Side-chain substitutions in a minibinder against a Cytophagia glyoxalase

A histidine on one helix of a Cytophagia glyoxalase offers a binder both a flat ring to rest against and a hydrogen-bonding partner. Around it lie aromatic and charged side chains and a loop with accessible backbone. The binder considered here is an 82-residue helical miniprotein. All structures and binding outcomes below come from computational prediction rather than measurement.

Target sequence: MQNTLETSPAEQIQNELLRPILKSQNGLILALFRHYLTKHKFNFARSSPEDQSVFIDHTLKKDQKFKNLMIGIIVGHFSAAQWQRYAPHEEELNRRIATMLIKRIDSQKAQLMG

Starting binder sequence: DDELTEEEEEDFGDYRLIITVVYAAAKLEAKASGADLDEAMERAFDRAVDVLSGYSEKEKKALRKQFDRLRRIVKRKRAARQ

Folding the sequences together gives this model.
């Protein structure tokens, strides 16, 4: 009955560990995505806002190598103890990290125009 | 319209990312506007080619070949759902 009042372990980890790390690593996240665009010879600035959003969403959902690199950067900030909290929830937390990365990059598309 | 299988996506090789993005963009356009999927795919492909920098004409022709293969896969998937 009271499950809406309980914060799951994954939700606690997201709020306590993931959000601060994503915020502190914002510059690196954008730099890595910009490098990804260059590597694939994609002129992001000439794409429509809609196509830009599709590209961001698609790459972080479907390019497993890039997705794992980006997740690794975030998780790499964990202490050993924090990693042990993360590991039992890895699948769910990786989905949350990917979603948070997509939203963060998409909200800052203007910075990828340069 | 159906998702591509992992094997189908991998078969596009070096063009996998571009082809799958084109398909994703086309599906969104078709769903949002009611446009014909094949026409939306052609438009999305034309936009993708326009934003590729550093691709040679040979590479663009190879990409067109892979896009035509995507169209055949999609046509077969739609026919199988009838």
């Amino acid at each position: 009955m009271q499950n809406t009042l309980e914060t799951s372990p994954a939700e606690q980890i997201q709020n306590e560990l993931l959000r601060p790390i994503l915020k502190s690593q914002n510059g690196l996240i954008l730099a890595l995505f910009r490098h990804y665009l260059t590597k694939h010879k994609f002129n992001f600035a000439r794409s429509s806002p809609e196509d830009q959003s599709v590209f961001i969403d698609h790459t972080l959902k479907k390019d497993q190598k890039f997705k794992n690199l980006m997740i690794g950067i975030i998780v790499g900030h964990f202490s050993a103890a924090q990693w042990q909290r993360y590991a039992p929830h890895e699948e769910e937390l990786n989905r949350r990290i990917a979603t948070m990365l997509i939203k963060r990059i998409d909200s800052q598309k203007a910075q990828l125009m340069g | 319209d159906d998702e591509l299988t992992e094997e189908e996506e991998e078969d596009f090789g070096d063009y996998r990312l571009i082809i799958t993005v084109v398909y994703a963009a086309a599906k969104l356009e078709a769903k949002a506007s009611g446009a014909d999927l094949d026409e939306a795919m052609e438009r999305a492909f034309d936009r993708a080619v326009d934003v590729l920098s550093g691709y040679s004409e040979k590479e663009k022709k190879a990409l067109r070949k892979q896009f035509d293969r995507l169209r055949r896969i999609v046509k077969r998937k739609r026919a199988a759902r009838q």

That histidine is the target's His58, and the binder's second helix meets it through Thr20 and Val21. The third helix and the loop after it run along target residues Lys41 to Arg46. Each round makes a substitution in the template, the best design so far, and is judged against it.

Round 1 makes Ala24→Thr in the second helix, and predicted affinity decreases. Alanine only grazes the target's Val54 and His58, and the threonine variant cannot be placed reliably. A β-branched side chain may be awkward here, and it also favors a helix less than alanine does. Ala24 stays.

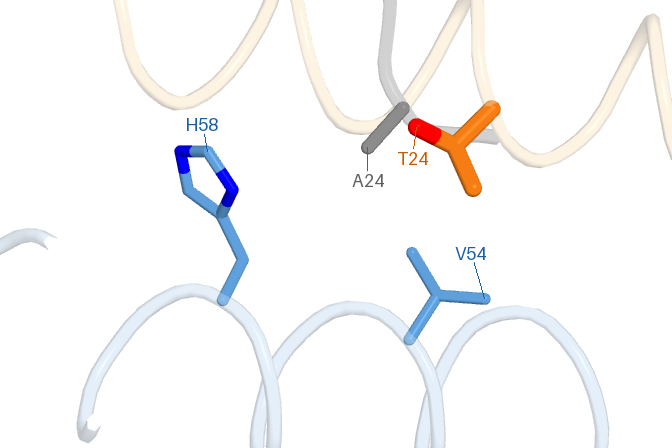
Ala24→Thr beside target Val54 and His58, with the old side chain in gray, the new one in orange and target residues in blue. In every panel, a dashed line is a polar contact in that particular model; the text follows the consensus of the predictions, so the two can differ.

In round 2, Leu17→Ile, also in the second helix, is predicted to bind more weakly. Leucine lies against the target's His40 and Thr59, whereas isoleucine leaves the binding mode uncertain. The two are isomers, so shape probably matters more than size in this template. Leucine is retained.

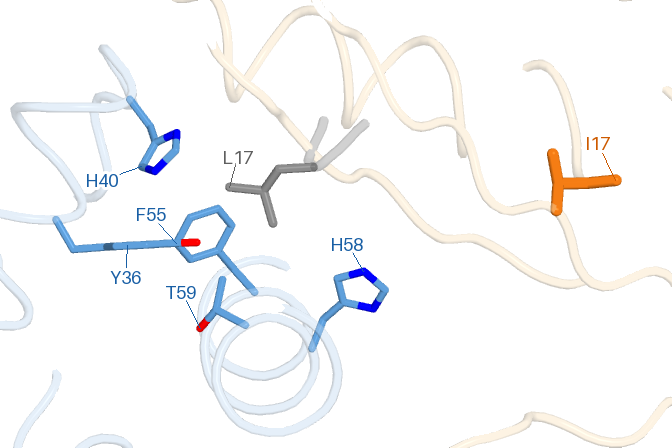
Leu17→Ile, laid onto the template's pose, with target Tyr36, His40, Phe55, His58 and Thr59.

Round 3 tries Leu17→Ala, which lowers predicted affinity. No convincing complex emerges, plausibly because a methyl group cannot cover the target's His40 and Thr59 as leucine does. The template is unchanged.

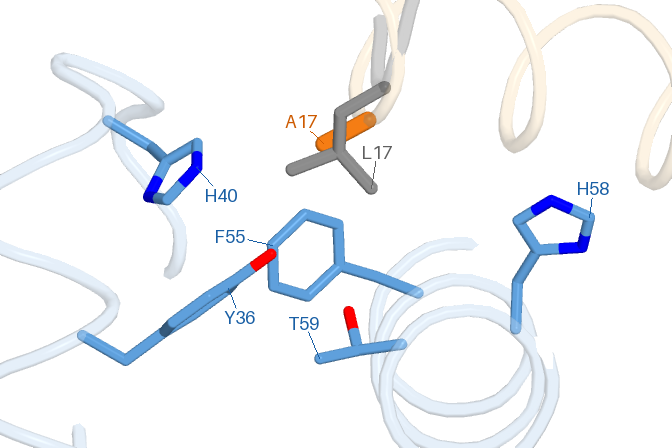
Leu17→Ala among target Tyr36, His40, Phe55, His58 and Thr59.

With Glu9→Lys in round 4, the design is predicted to bind more weakly. This first-helix glutamate forms a salt bridge with the target's Lys62. Reversing its charge would set two lysines together, which may explain why the variant has no well-defined placement. It is dropped.

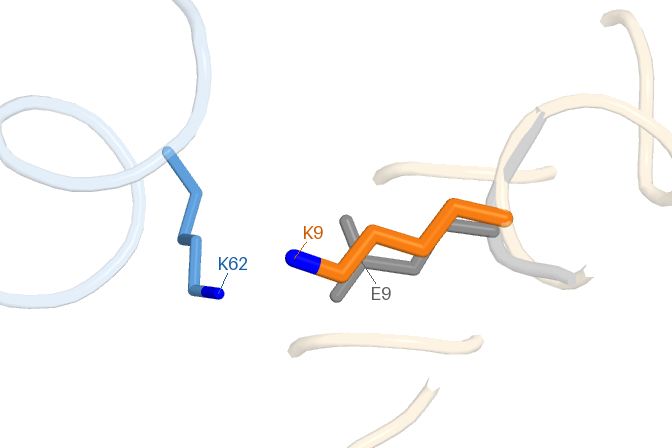
Glu9→Lys, superimposed on the template's pose, near target Lys62.

Round 5 introduces Glu3→Pro in the N-terminal loop, and predicted affinity falls. Glu3 has no lasting contact with the target and the variant's position is uncertain, so contacts do not explain the loss. Glu3 remains.

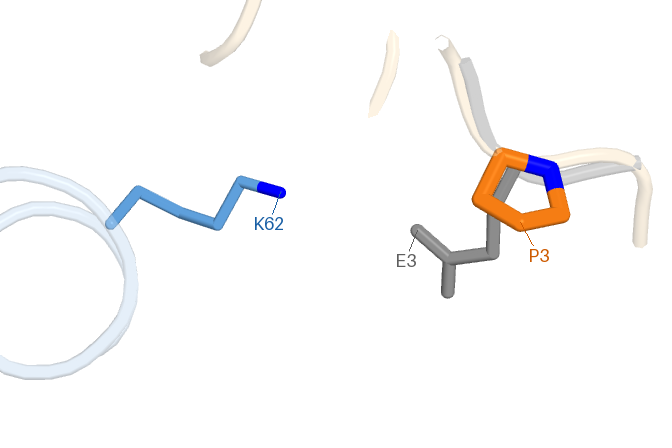
Glu3→Pro, shown with target Lys62.

Val51→Ser, in round 6, weakens predicted binding. At the end of the third helix, valine rests against the target's Phe42 and Arg46 and shares a backbone-to-backbone hydrogen bond with its Asn43. The serine variant yields no trustworthy arrangement and is set aside. A hydroxyl is probably a poor partner for the phenylalanine ring.

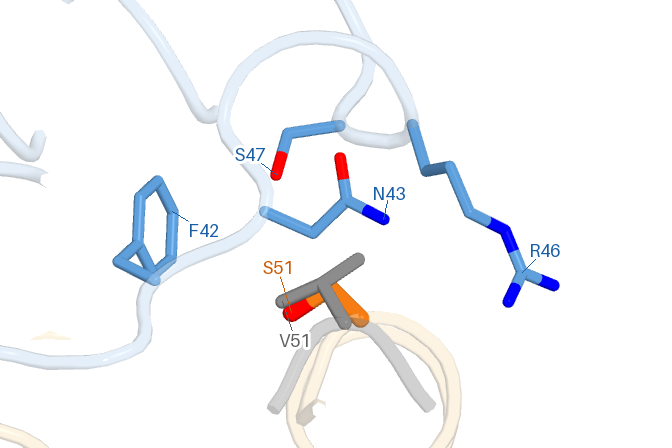
Val51→Ser beside target Phe42, Asn43, Arg46 and Ser47.

Round 7 makes Gly54→Arg in the loop after the third helix, and predicted affinity decreases. Glycine just brushes the target's Lys41, while the arginine variant cannot be docked with confidence. Repulsion from that lysine, or loss of glycine's backbone freedom, could be responsible. Glycine is kept.

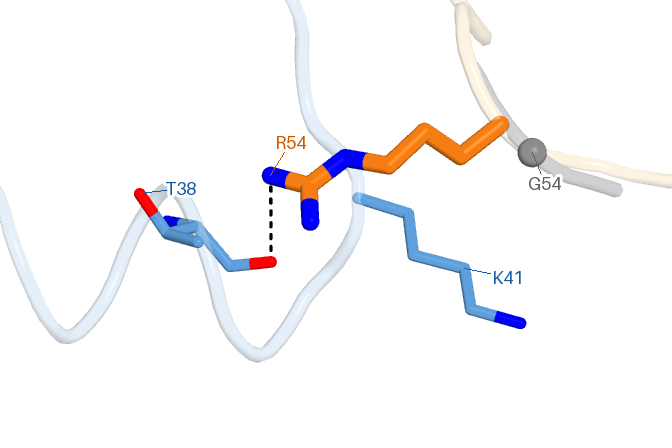
Gly54→Arg near target Thr38 and Lys41.

In round 8, Asp50→Arg is predicted to bind more weakly. The aspartate, on the third helix, pairs with the target's Arg46. No dependable complex is obtained after the substitution, consistent with an attraction turning into a repulsion. The template stands.

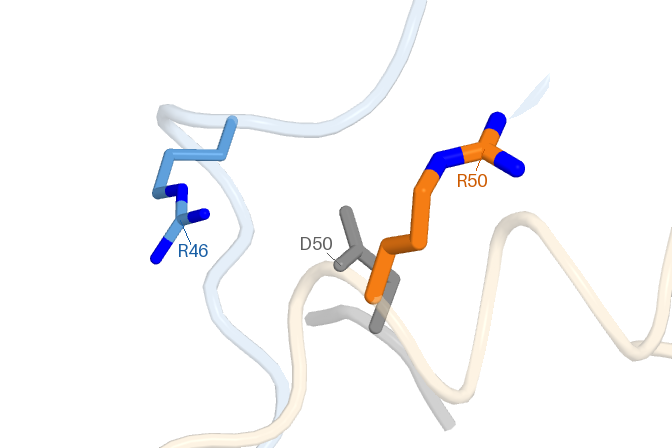
Asp50→Arg opposite target Arg46.

Round 9 tests Arg16→Asn in the second helix, and predicted affinity drops. Arginine hydrogen-bonds to the backbone of the target's Lys62. Asparagine may be too short to reach, although the variant's geometry is too uncertain to confirm this. Arg16 stays.

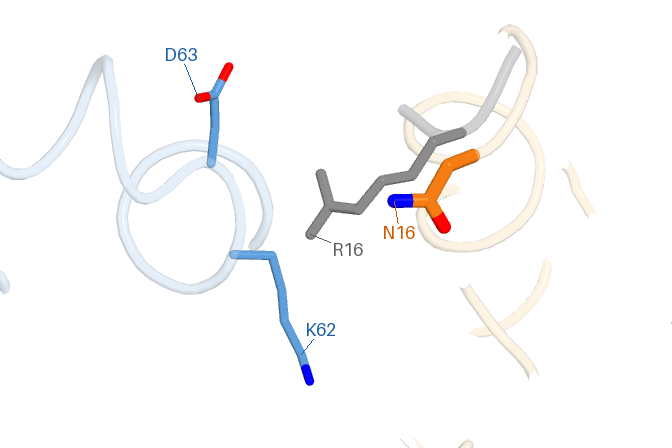
Arg16→Asn with target Lys62 and Asp63.

Glu9→Pro follows in round 10 and gives weaker predicted binding. Proline cannot form the salt bridge to the target's Lys62, and the variant's placement is unresolved. It may also disturb the first helix, but loss of the negative charge is what it shares with lysine at this position. Glutamate is retained.

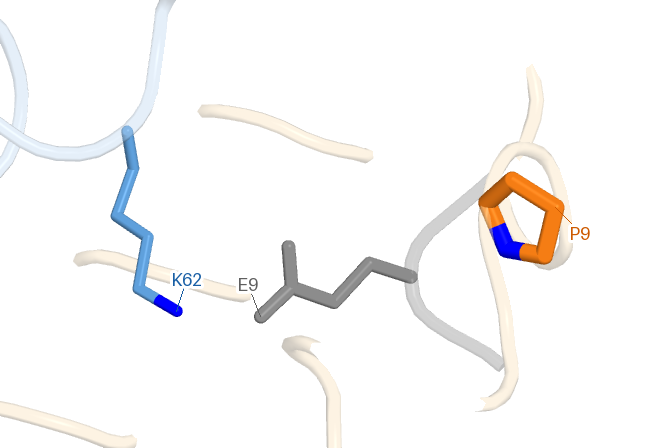
Glu9→Pro, overlaid on the template's pose, near target Lys62.

Round 11 makes Leu17→Phe, and predicted affinity is essentially unchanged. The ring keeps leucine's contacts with the target's His40 and Thr59 and also reaches its Phe55 and His58. A large hydrophobic side chain thus seems tolerated, but touching more of the target brings no evident gain. The starting design remains the template.

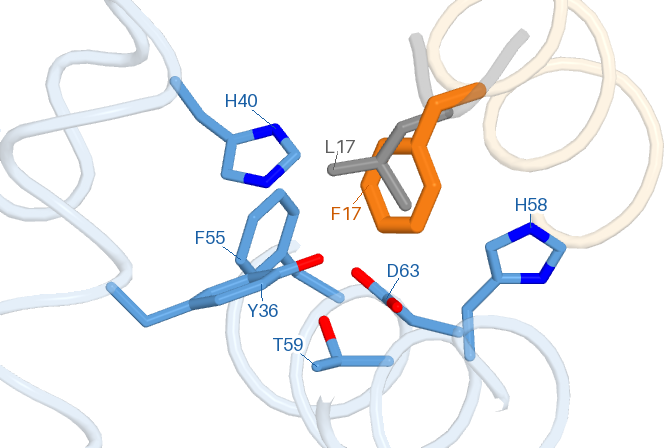
Leu17→Phe among target Tyr36, His40, Phe55, His58, Thr59 and Asp63.

In round 12, Ala32→Lys is predicted to bind much more tightly. Alanine, near the far end of the second helix, has no persistent target contact, whereas lysine forms a salt bridge with the target's Glu50. The binder's Leu28 also comes to lie against that glutamate. A long, positively charged side chain appears to extend the interface to an acidic residue that was previously unused. This variant becomes the template.

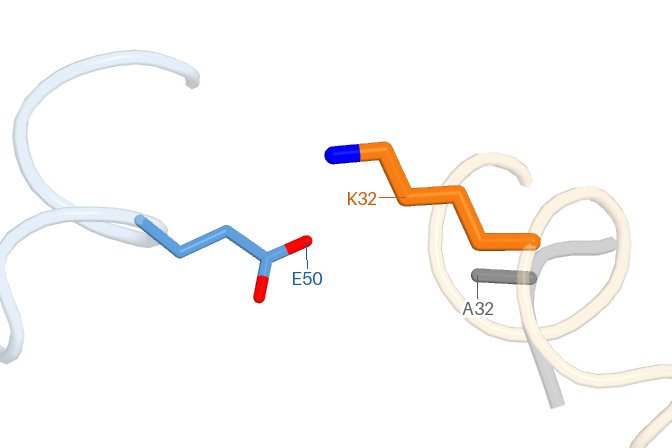
Ala32→Lys with target Glu50.

Round 13 applies Leu17→Ile to the template carrying Lys32, and predicted affinity increases. Here leucine contacts the target's His40 and Phe55, while isoleucine sits against its His40 and Asp63. The same substitution lowered predicted affinity in round 2, so neither isomer is inherently preferable. Leucine's own contacts differ between the two templates, suggesting that Lys32 shifts how the helix sits and therefore which shape fits. Ile17 is carried forward.

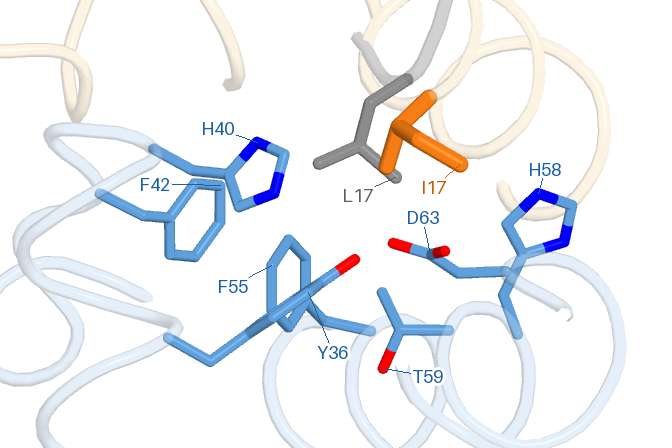
Leu17→Ile among target Tyr36, His40, Phe42, Phe55, His58, Thr59 and Asp63.

With Leu52→Ala in round 14, predicted affinity decreases sharply. Leucine, in the loop after the third helix, leans on the target's Phe42, but alanine maintains no contact with the target. The backbone hydrogen bond between binder Ser53 and target Lys41 disappears too. Leucine probably acts as a hydrophobic anchor that holds the two loops in register, and it stays in the template.

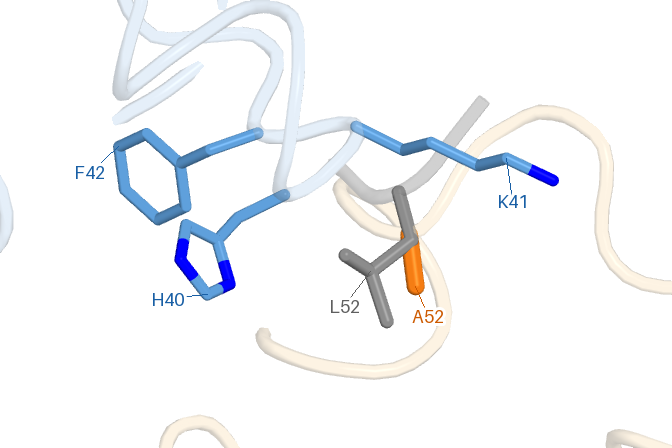
Leu52→Ala beside target His40, Lys41 and Phe42.

Round 15 makes Val51→Ala, and the design is predicted to bind far more tightly. Alanine preserves the contact with target Phe42 and the backbone hydrogen bond with target Asn43, but gives up valine's contact with target Arg46. That alone does not explain the gain. A smaller residue may relieve crowding, and alanine suits a helix better than valine. Serine, also small, lowered predicted affinity in the starting template, so nonpolar character or helix preference probably matters as well as size. Ala51 joins the template.

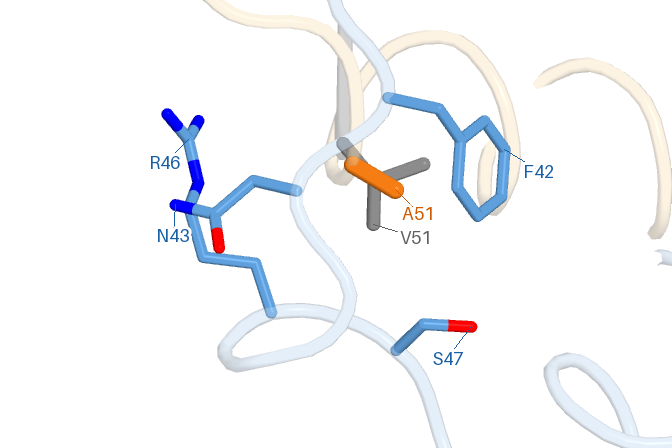
Val51→Ala beside target Phe42, Asn43, Arg46 and Ser47.

In round 16, Asp1→Ser leaves predicted affinity about where it was. Neither residue at the binder's N-terminus engages the target consistently, which fits the neutral outcome. Asp1 is kept.

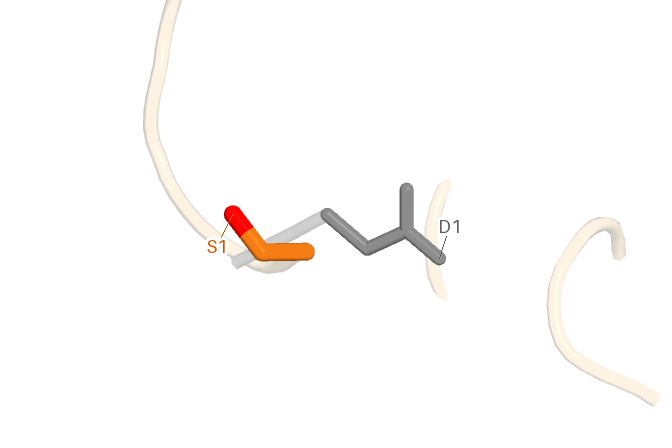
Asp1→Ser, with no target residue near enough to be drawn.

The best design overall is the template from round 15, carrying Leu17→Ile + Ala32→Lys + Val51→Ala. It is predicted to bind much more tightly than the starting design, and its interface is modelled with confidence.

Final binder sequence: DDELTEEEEEDFGDYRIIITVVYAAAKLEAKKSGADLDEAMERAFDRAVDALSGYSEKEKKALRKQFDRLRRIVKRKRAARQ

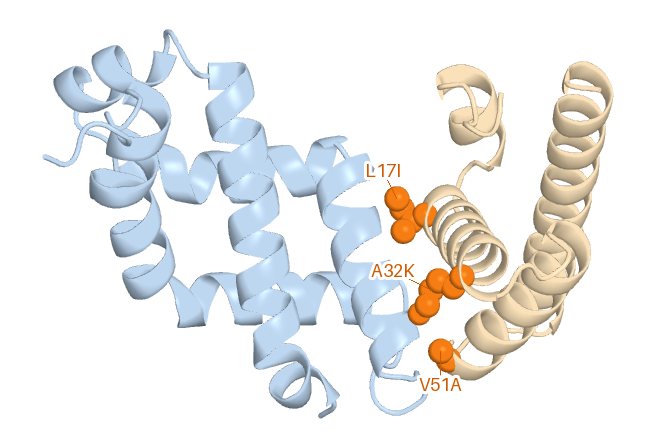
The final complex, with the target in pale blue, the binder in pale orange and the side chains that differ from the start as orange spheres.

The predictions favor a binder that holds two neighboring parts of this target. The first centers on the target's His58, which binder Thr20 hydrogen-bonds and binder Val21 and Ala24 flank, with Val21 also meeting target Phe55. Nearby, binder position 17 calls for a sizeable hydrophobic side chain against target His40, with isoleucine preferred once Lys32 is present. The second is the target's loop from Lys41 to Arg46, held by backbone hydrogen bonds involving binder residues 50, 51, 53 and 54. Here the favored pattern is a small alanine at 51 and a bulky leucine at 52, both against target Phe42, with binder Tyr55 alongside target Lys41.

Around these patches, the predictions favor complementary charges, such as binder Arg47 opposite target Asp51. Lysine at binder position 32 brings a large predicted gain, although its salt bridge to target Glu50 is not among the final model's contacts. The early contacts of binder Glu9 and Arg16 with target Lys62 are likewise absent there. The substitutions to avoid, at least in the templates where they are tried, are positive charges at binder positions 9, 50 and 54, proline at 3 or 9, asparagine at 16, threonine at 24, serine at 51, and truncation to alanine at 17 or 52.